Antibody Fv variants against a transcriptional repressor

Target, a transcriptional repressor: MTDSKGVDAGLLQTRYRLTKQRAAILRALEDGAHLTAEAIHERVRAELPAVSLGTIYRTLDILRAIGLVQVFAHGGAARYEAALDKHHHLVCVACNEIVNVPAPQVAALALAIAQDNRYSGVDATLTVNGRCARCAGLARNGTGGD

Starting Fv: VH: QVQLQESGPGLVKPSETLSLTCTVSGFISSKYSYHWVRQAPGKGLEWLGVIYLSTYPNYNTPFTSRLTISVDTSKNQFSLKLSSVTAADTAVYYCARGPDQSLTHWGQGTLVTVSS VL: EIVLTQSPDFQSVTPKEKVTITCRASQSVNFKLHWYQQKPDQSPKLLINYAFLTRSGIPSRFSGSGSGTDFTLTINSLEAEDAATYYCQQSKSEPWTFGQGTKLEIK

Predicted complex (target, then binder):
Amino acid sequence: MTDSKGVDAGLLQTRYRLTKQRAAILRALEDGAHLTAEAIHERVRAELPAVSLGTIYRTLDILRAIGLVQVFAHGGAARYEAALDKHHHLVCVACNEIVNVPAPQVAALALAIAQDNRYSGVDATLTVNGRCARCAGLARNGTGGD
Amino acid sequence: QVQLQESGPGLVKPSETLSLTCTVSGFISSKYSYHWVRQAPGKGLEWLGVIYLSTYPNYNTPFTSRLTISVDTSKNQFSLKLSSVTAADTAVYYCARGPDQSLTHWGQGTLVTVSS
Amino acid sequence: EIVLTQSPDFQSVTPKEKVTITCRASQSVNFKLHWYQQKPDQSPKLLINYAFLTRSGIPSRFSGSGSGTDFTLTINSLEAEDAATYYCQQSKSEPWTFGQGTKLEIK
Repeated sequence: MTDSKGVDAGLLQTRYRLTKQRAAILRALEDGAHLTAEAIHERVRAELPAVSLGTIYRTLDILRAIGLVQVFAHGGAARYEAALDKHHHLVCVACNEIVNVPAPQVAALALAIAQDNRYSGVDATLTVNGRCARCAGLARNGTGGD
Repeated sequence: QVQLQESGPGLVKPSETLSLTCTVSGFISSKYSYHWVRQAPGKGLEWLGVIYLSTYPNYNTPFTSRLTISVDTSKNQFSLKLSSVTAADTAVYYCARGPDQSLTHWGQGTLVTVSS
Repeated sequence: EIVLTQSPDFQSVTPKEKVTITCRASQSVNFKLHWYQQKPDQSPKLLINYAFLTRSGIPSRFSGSGSGTDFTLTINSLEAEDAATYYCQQSKSEPWTFGQGTKLEIK
């Protein structure tokens, strides 16, 4: 019952109710966070002190199955992110930082390529691997990075 | 913890260019999109446009001929220029940013009055 | 452009009451509908992302629901500090748009 481009809130409200655990995990992933299950567990314990790591994994499986969370493999570790929005990734190969990039031109490029090849229903995801400014020595004395 | 602060003249004459700068207390990052929103006195919020570091800006349709949004990463600033202003452009101007499709951090806003 | 129409424009409410504000989109925005609170002489504050996800640090009396074209913000037990103007905003397409606002006053 998942969609290809987003989550049907009406379906979620009637068939897959947000429990306290599901909502807490989604809040842990707010603002483009890319977290391991253990990091999610630590954040969720602030709201739900008794929650187990096993519960985190089971709840993540549910959220993945209904399309609210995606997993992204990076550096041999699974990273989870909220899948409420289409976005792309910049990945630092040195420090493993992952940054969400809202690159709306990717959709336009994908459409142009699809039209040239008579494809329909296309979806495109961009991952750019490189060195972040800090690891490349371009950002001296960072003063308060987000 | 990050703070955004608008700066620029509070009074602009008709037909001139309104110019504002938003200073970000941290650094400007491709993690976020950077927006301008305005609010005429007693009215609702109006989205003006956005700039992405990885791409070019996008503007609300009525402003495409008059609006320029730019970024200076070395100064951690992004700017708005609105040309050929009229009294209808009198508003509080907010800069804002977000990592997603919403605006998580807002400046406090600056009133710009267009009058002779 | 996607037009968002809020209802009511204005509501005078008594503390502890349940308040419901609606937002209707001119075309489907799926879940890409967000709610803001703006108190007098203040910047807007993001309350709810993606129709239903209440932000960290926002009181639990605030909740959101809906999808597609019909959305609701609920304040389950109004407090005096909730007197403000509330805006919905869609991000399904640029230009982003806001609803016209719903002003809540305390009776």

Numbering runs sequentially along each chain; H: and L: mark the antibody's heavy and light chains, and unprefixed residues are the target's. All structures and binding effects here are computed, not measured.

Design 1 puts isoleucine in place of L:Phe31, a CDR-L1 residue that only grazes Ala9 and Gly10. The edit is predicted to be affinity-enhancing, and this becomes the current lead. The isoleucine settles against Ala9, suggesting that a compact aliphatic group fits this helix better than a ring.

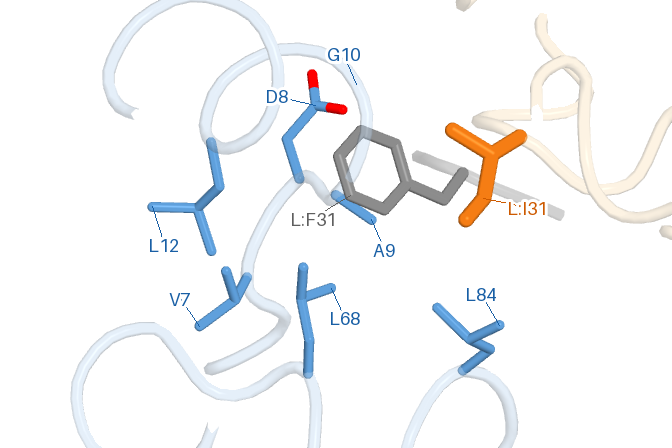
Isoleucine (orange) in place of L:Phe31 (gray), with target residues including Val7, Ala9 and Gly10 in blue. Dashes in these pictures mark polar contacts in a single prediction; the text goes by what most predictions agree on, which may be fewer bonds.

Design 2 has asparagine in place of L:Arg55, which reaches from CDR-L2 to form salt bridges with Glu30 and Asp31. Introducing it sharply lowers predicted affinity, so the arginine stays. No reliable pose emerges, but a short, neutral amide presumably cannot replace a positive charge between two carboxylates.

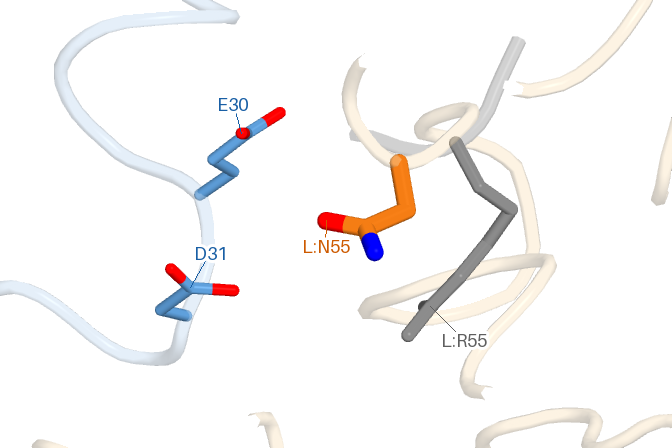
Asparagine in place of L:Arg55, with the target's Glu30 and Asp31.

Design 3 makes two CDR-L2 edits: leucine in place of L:Tyr50, which rests on Leu84, and phenylalanine in place of L:Leu53, which rests on Leu26. Compared with the current lead, the pair is predicted to reduce affinity greatly and is dropped. The antibody cannot be placed with confidence. Both hydrophobic contacts may be disturbed, though this design cannot apportion the loss.

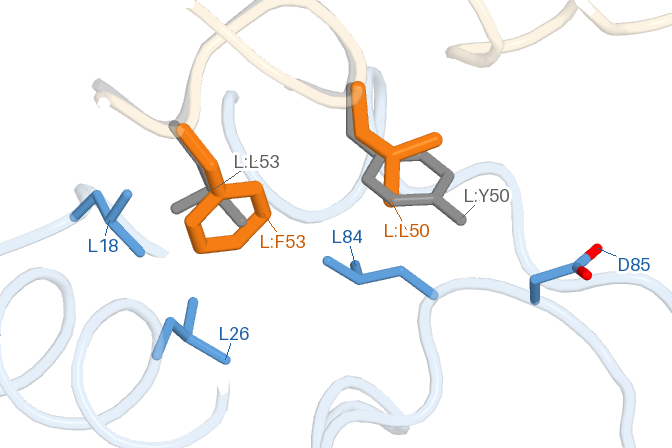
Leucine in place of L:Tyr50 and phenylalanine in place of L:Leu53, overlaid on the earlier pose with the target's Leu18, Leu26, Leu84 and Asp85.

Design 4 combines leucine in place of H:Pro99, which lies against Asp31 from CDR-H3, with arginine in place of L:Ser56, a CDR-L2 hydrogen-bond partner of Glu30. As modelled, it binds about as strongly as the current lead, and neither edit is kept. The leucine still meets Asp31. The arginine retains a backbone hydrogen bond to Glu30 and bonds to the backbone of Arg27, but approaches the like-charged Arg43. The pose shifts, adding heavy-chain contacts with Val99, Pro102 and Pro104 while Asp85 loses its bonds to H:Gln101 and L:Lys32. Gains and losses plausibly cancel.

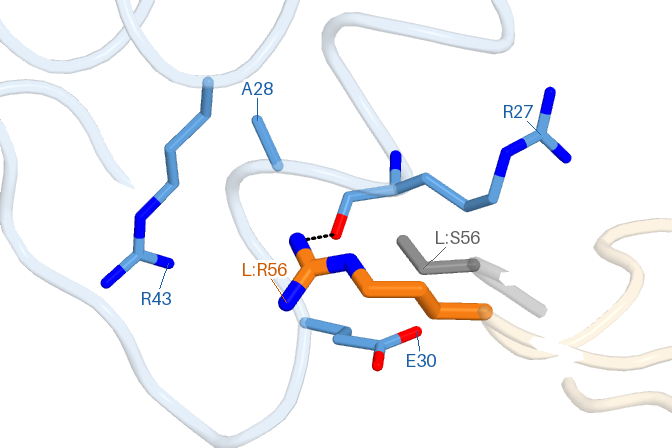
Arginine in place of L:Ser56, with the target's Arg27, Glu30 and Arg43.

Design 5 places asparagine where L:Leu53 meets Leu26. The computed outcome is strongly negative for binding, and the current lead stands. There is no dependable pose to inspect, but a polar amide is probably a poor partner for this nonpolar spot on the helix.

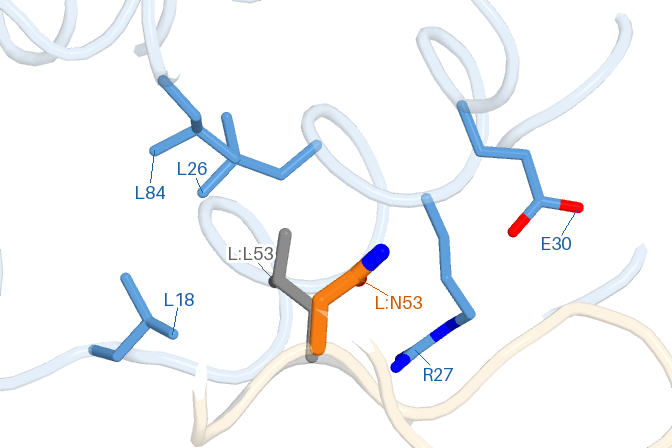
Asparagine in place of L:Leu53, overlaid on the earlier pose with the target's Leu18, Leu26 and Leu84.

Design 6 has lysine in place of L:Ser93, a CDR-L3 residue that just brushes Met1. The prediction classes it as affinity-neutral, and it is not carried forward. The lysine finds no lasting partner, as one might expect at the rim of an interface.

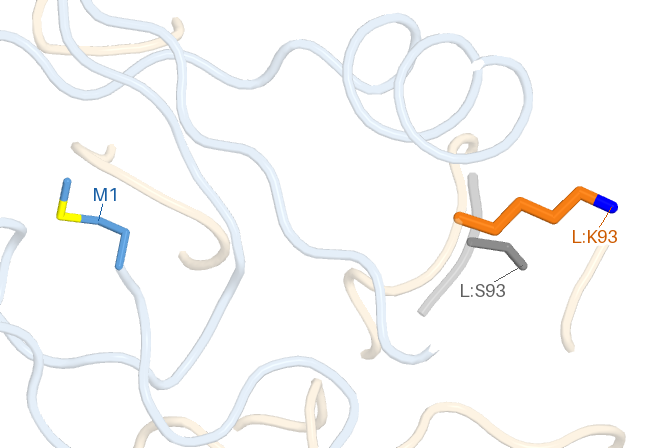
Lysine in place of L:Ser93, with the target's Met1.

Design 7 tests phenylalanine in place of L:Leu53, the neighbour of Leu26, on its own. Introducing the ring lowers expected affinity steeply, so leucine is retained. The pose is uncertain, but the ring may be too bulky or rigid for the site. This edit alone could account for the loss in design 3, leaving the effect of the L:Tyr50 edit unknown.

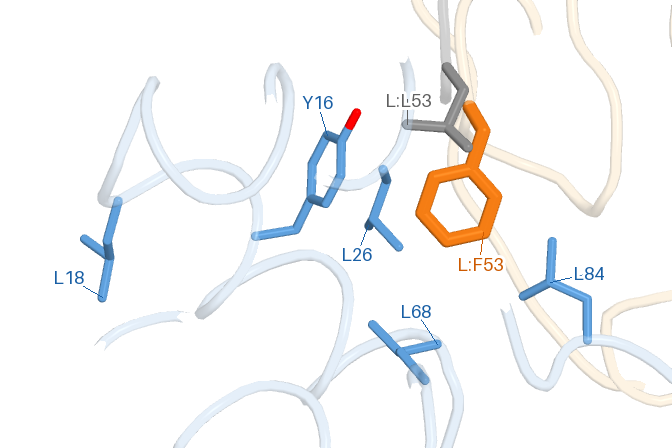
Phenylalanine in place of L:Leu53, with the target's Tyr16, Leu18, Leu26, Leu68 and Leu84.

Design 8 pairs histidine in place of H:Asp100, a CDR-H3 carboxylate close to the like-charged Asp85, with arginine in place of L:Ser56, which hydrogen-bonds to Glu30. Together they are predicted to preserve the current lead's affinity, and neither is adopted. In a shifted pose, the histidine hydrogen-bonds to Asn100, the arginine forms a salt bridge with Glu30, and H:Lys31 reaches Val99. However, the arginine sits near Arg43 and the salt bridge from L:Lys32 to Asp85 is lost, which may offset those gains.

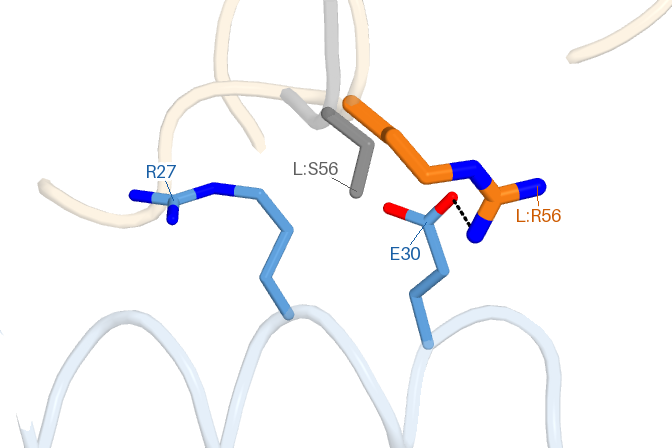
Arginine in place of L:Ser56, with the target's Arg27 and Glu30.

Design 9 is built from the current lead with tyrosine in place of L:Leu53, again opposite Leu26. It is predicted to be much the weaker binder and is set aside. No trustworthy pose results. With asparagine and both aromatics disfavored, the site seems to require leucine's size and shape as well as its hydrophobicity.

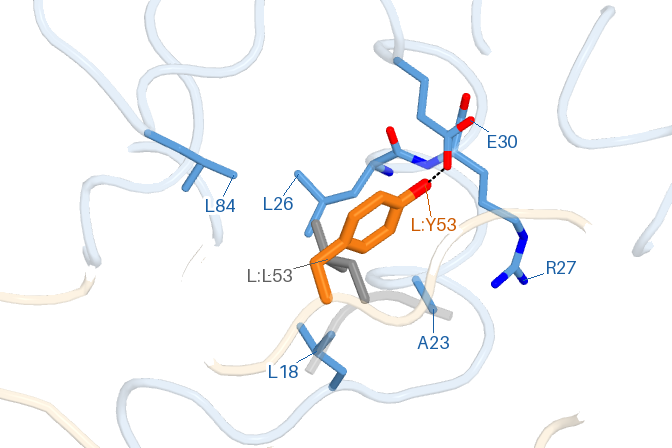
Tyrosine in place of L:Leu53, with the target's Leu18, Ala23, Leu26 and Leu84.

Design 10 carries tryptophan in place of H:Phe27 in CDR-H1 and isoleucine in place of L:Ser93. The original residues only skim Arg134 and Met1, respectively. The computed outcome is flat for binding, and both edits are left behind. Tryptophan remains marginal at Arg134 and isoleucine makes no persistent contact, so the added hydrophobic surface apparently goes unused.

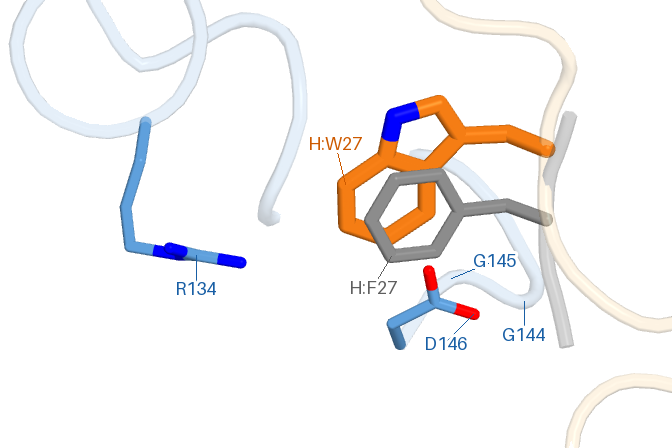
Tryptophan in place of H:Phe27, with the target's Arg134, Gly144, Gly145 and Asp146.

Design 11 has tryptophan in place of H:Ser30, a CDR-H1 residue in faint contact with Val99. It is classed as affinity-enhancing in the prediction and becomes the current lead. The tryptophan itself only brushes Leu90, Val101 and Pro102. In CDR-H2, however, H:Tyr52 now lies against Pro102 and Pro104, and H:Ser54 hydrogen-bonds to the Pro102 backbone, so the benefit may be indirect.

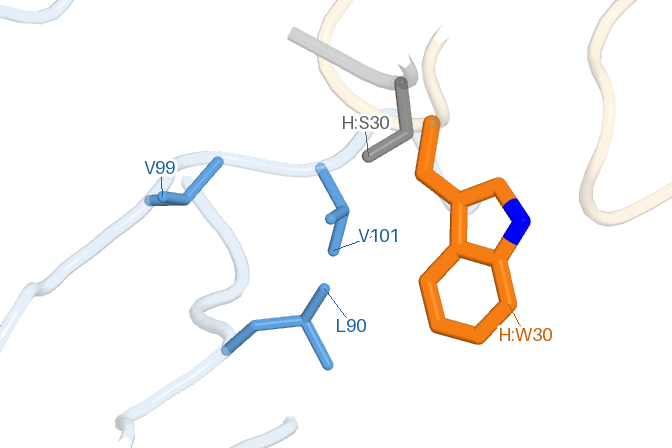
Tryptophan in place of H:Ser30, with the target's Leu90, Val99 and Val101.

Design 12 puts lysine in place of both H:Thr104 in CDR-H3, which scarcely reaches Asp31, and L:Asn30 in CDR-L1, which grazes Val7, Asp8 and Ala9. Introducing the pair raises predicted affinity, making this the current lead. H:Lys104 forms a salt bridge with Asp31, while L:Lys30 only skirts Asp3 and Ser4. The pose shifts, bringing H:Tyr56 onto Gln105 and L:Phe52 onto Leu12. H:Ser54 and H:Gln101 lose their hydrogen bonds to the target, and H:Asp100 now lies near Asp31 instead of Asp85. The new salt bridge is an attractive explanation, but neither lysine is tested alone.

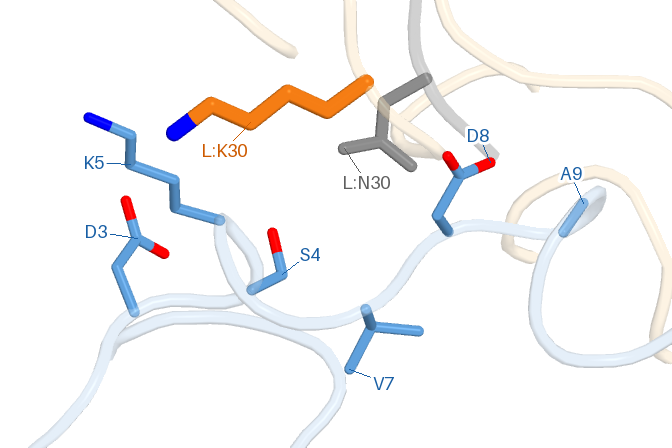
Lysine in place of L:Asn30, with the target's Asp3, Ser4, Val7, Asp8 and Ala9.

Design 13 has tyrosine in place of L:Thr54, whose backbone in CDR-L2 hydrogen-bonds to Arg27. Against the current lead, the edit is predicted to reduce affinity severely, and it is discarded. The tyrosine leans on Arg27 without that bond, and the pose shifts, parting L:Phe52 from Leu12 and L:Ser56 from Arg27. The large ring probably unseats the loop.

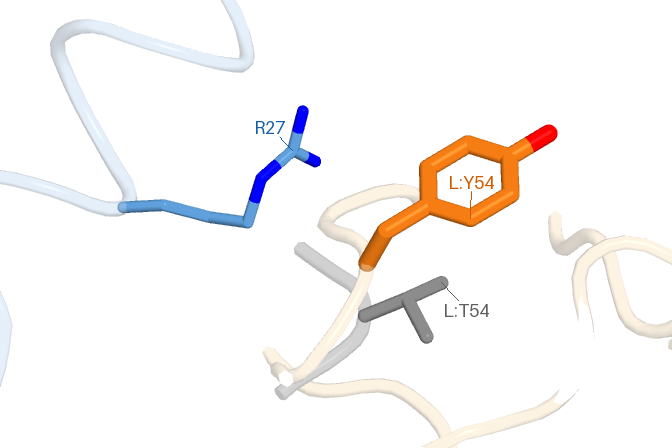
Tyrosine in place of L:Thr54, with the target's Arg27.

Design 14 restores serine in place of H:Trp30, which in the current lead lightly touches Asn100, Val101 and Pro102. The modelled binding is neither clearly stronger nor weaker, so tryptophan stays. The serine grazes Leu90, Val101 and Pro102. Elsewhere, L:Leu53 gains contact with Arg27, while H:Tyr56 leaves Gln105 and L:Ile31 leaves Val7. Tryptophan thus appears dispensable once both lysines are present; the contacts do not explain why.

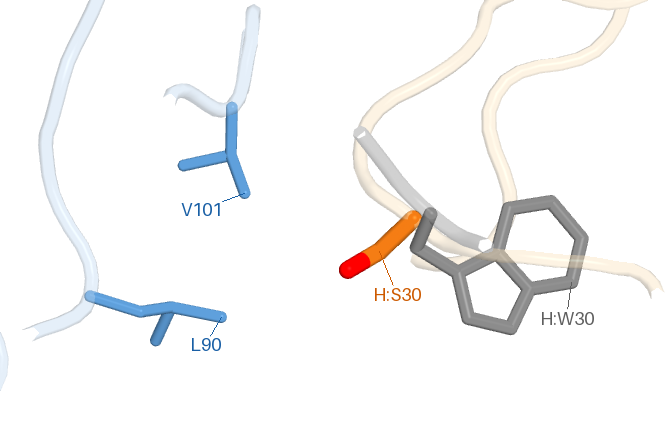
Serine in place of H:Trp30, with the target's Leu90 and Val101.

The best overall is design 12, which carries L:Ile31, H:Trp30, H:Lys104 and L:Lys30 and is predicted to bind far better than the starting Fv.

Its sequence: VH: QVQLQESGPGLVKPSETLSLTCTVSGFISWKYSYHWVRQAPGKGLEWLGVIYLSTYPNYNTPFTSRLTISVDTSKNQFSLKLSSVTAADTAVYYCARGPDQSLKHWGQGTLVTVSS VL: EIVLTQSPDFQSVTPKEKVTITCRASQSVKIKLHWYQQKPDQSPKLLINYAFLTRSGIPSRFSGSGSGTDFTLTINSLEAEDAATYYCQQSKSEPWTFGQGTKLEIK

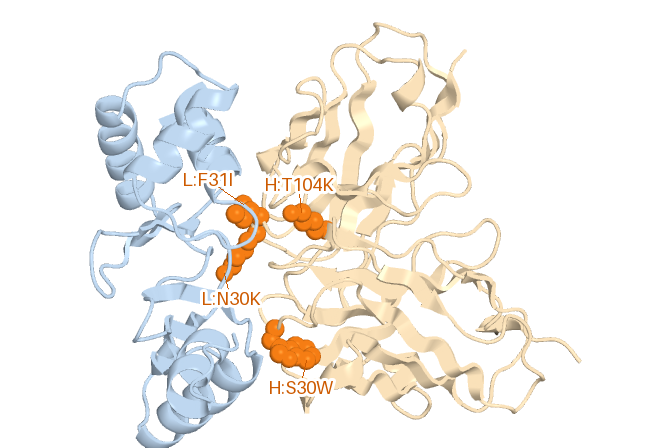
The final complex, with the target pale blue, the binder pale orange and side chains that differ from the start as orange spheres.

On this target, the predictions favor an interface anchored by CDR-L2: leucine at L:53 against Leu26, arginine at L:55 bridging Glu30 and Asp31, and a small residue such as threonine at L:54, with its backbone bonded to Arg27. In the confidently modelled final complex, L:Ser56 hydrogen-bonds to Glu30, and the rings of L:Tyr50 and L:Phe52 cover Leu84, Leu12 and Leu18, though their individual contributions are untested.

Around that core, the predictions favor a compact aliphatic residue at L:31 and the lysines at H:104 and L:30 taken together, the former pairing with Asp31. H:Tyr52 and H:Tyr56 add aromatic contacts along the stretch from Pro102 to Gln105. Extra bulk at H:27 or L:93 offers no evident predicted gain. The changes to avoid are a polar or aromatic side chain at L:53, a large ring at L:54, and loss of the long, positive side chain at L:55.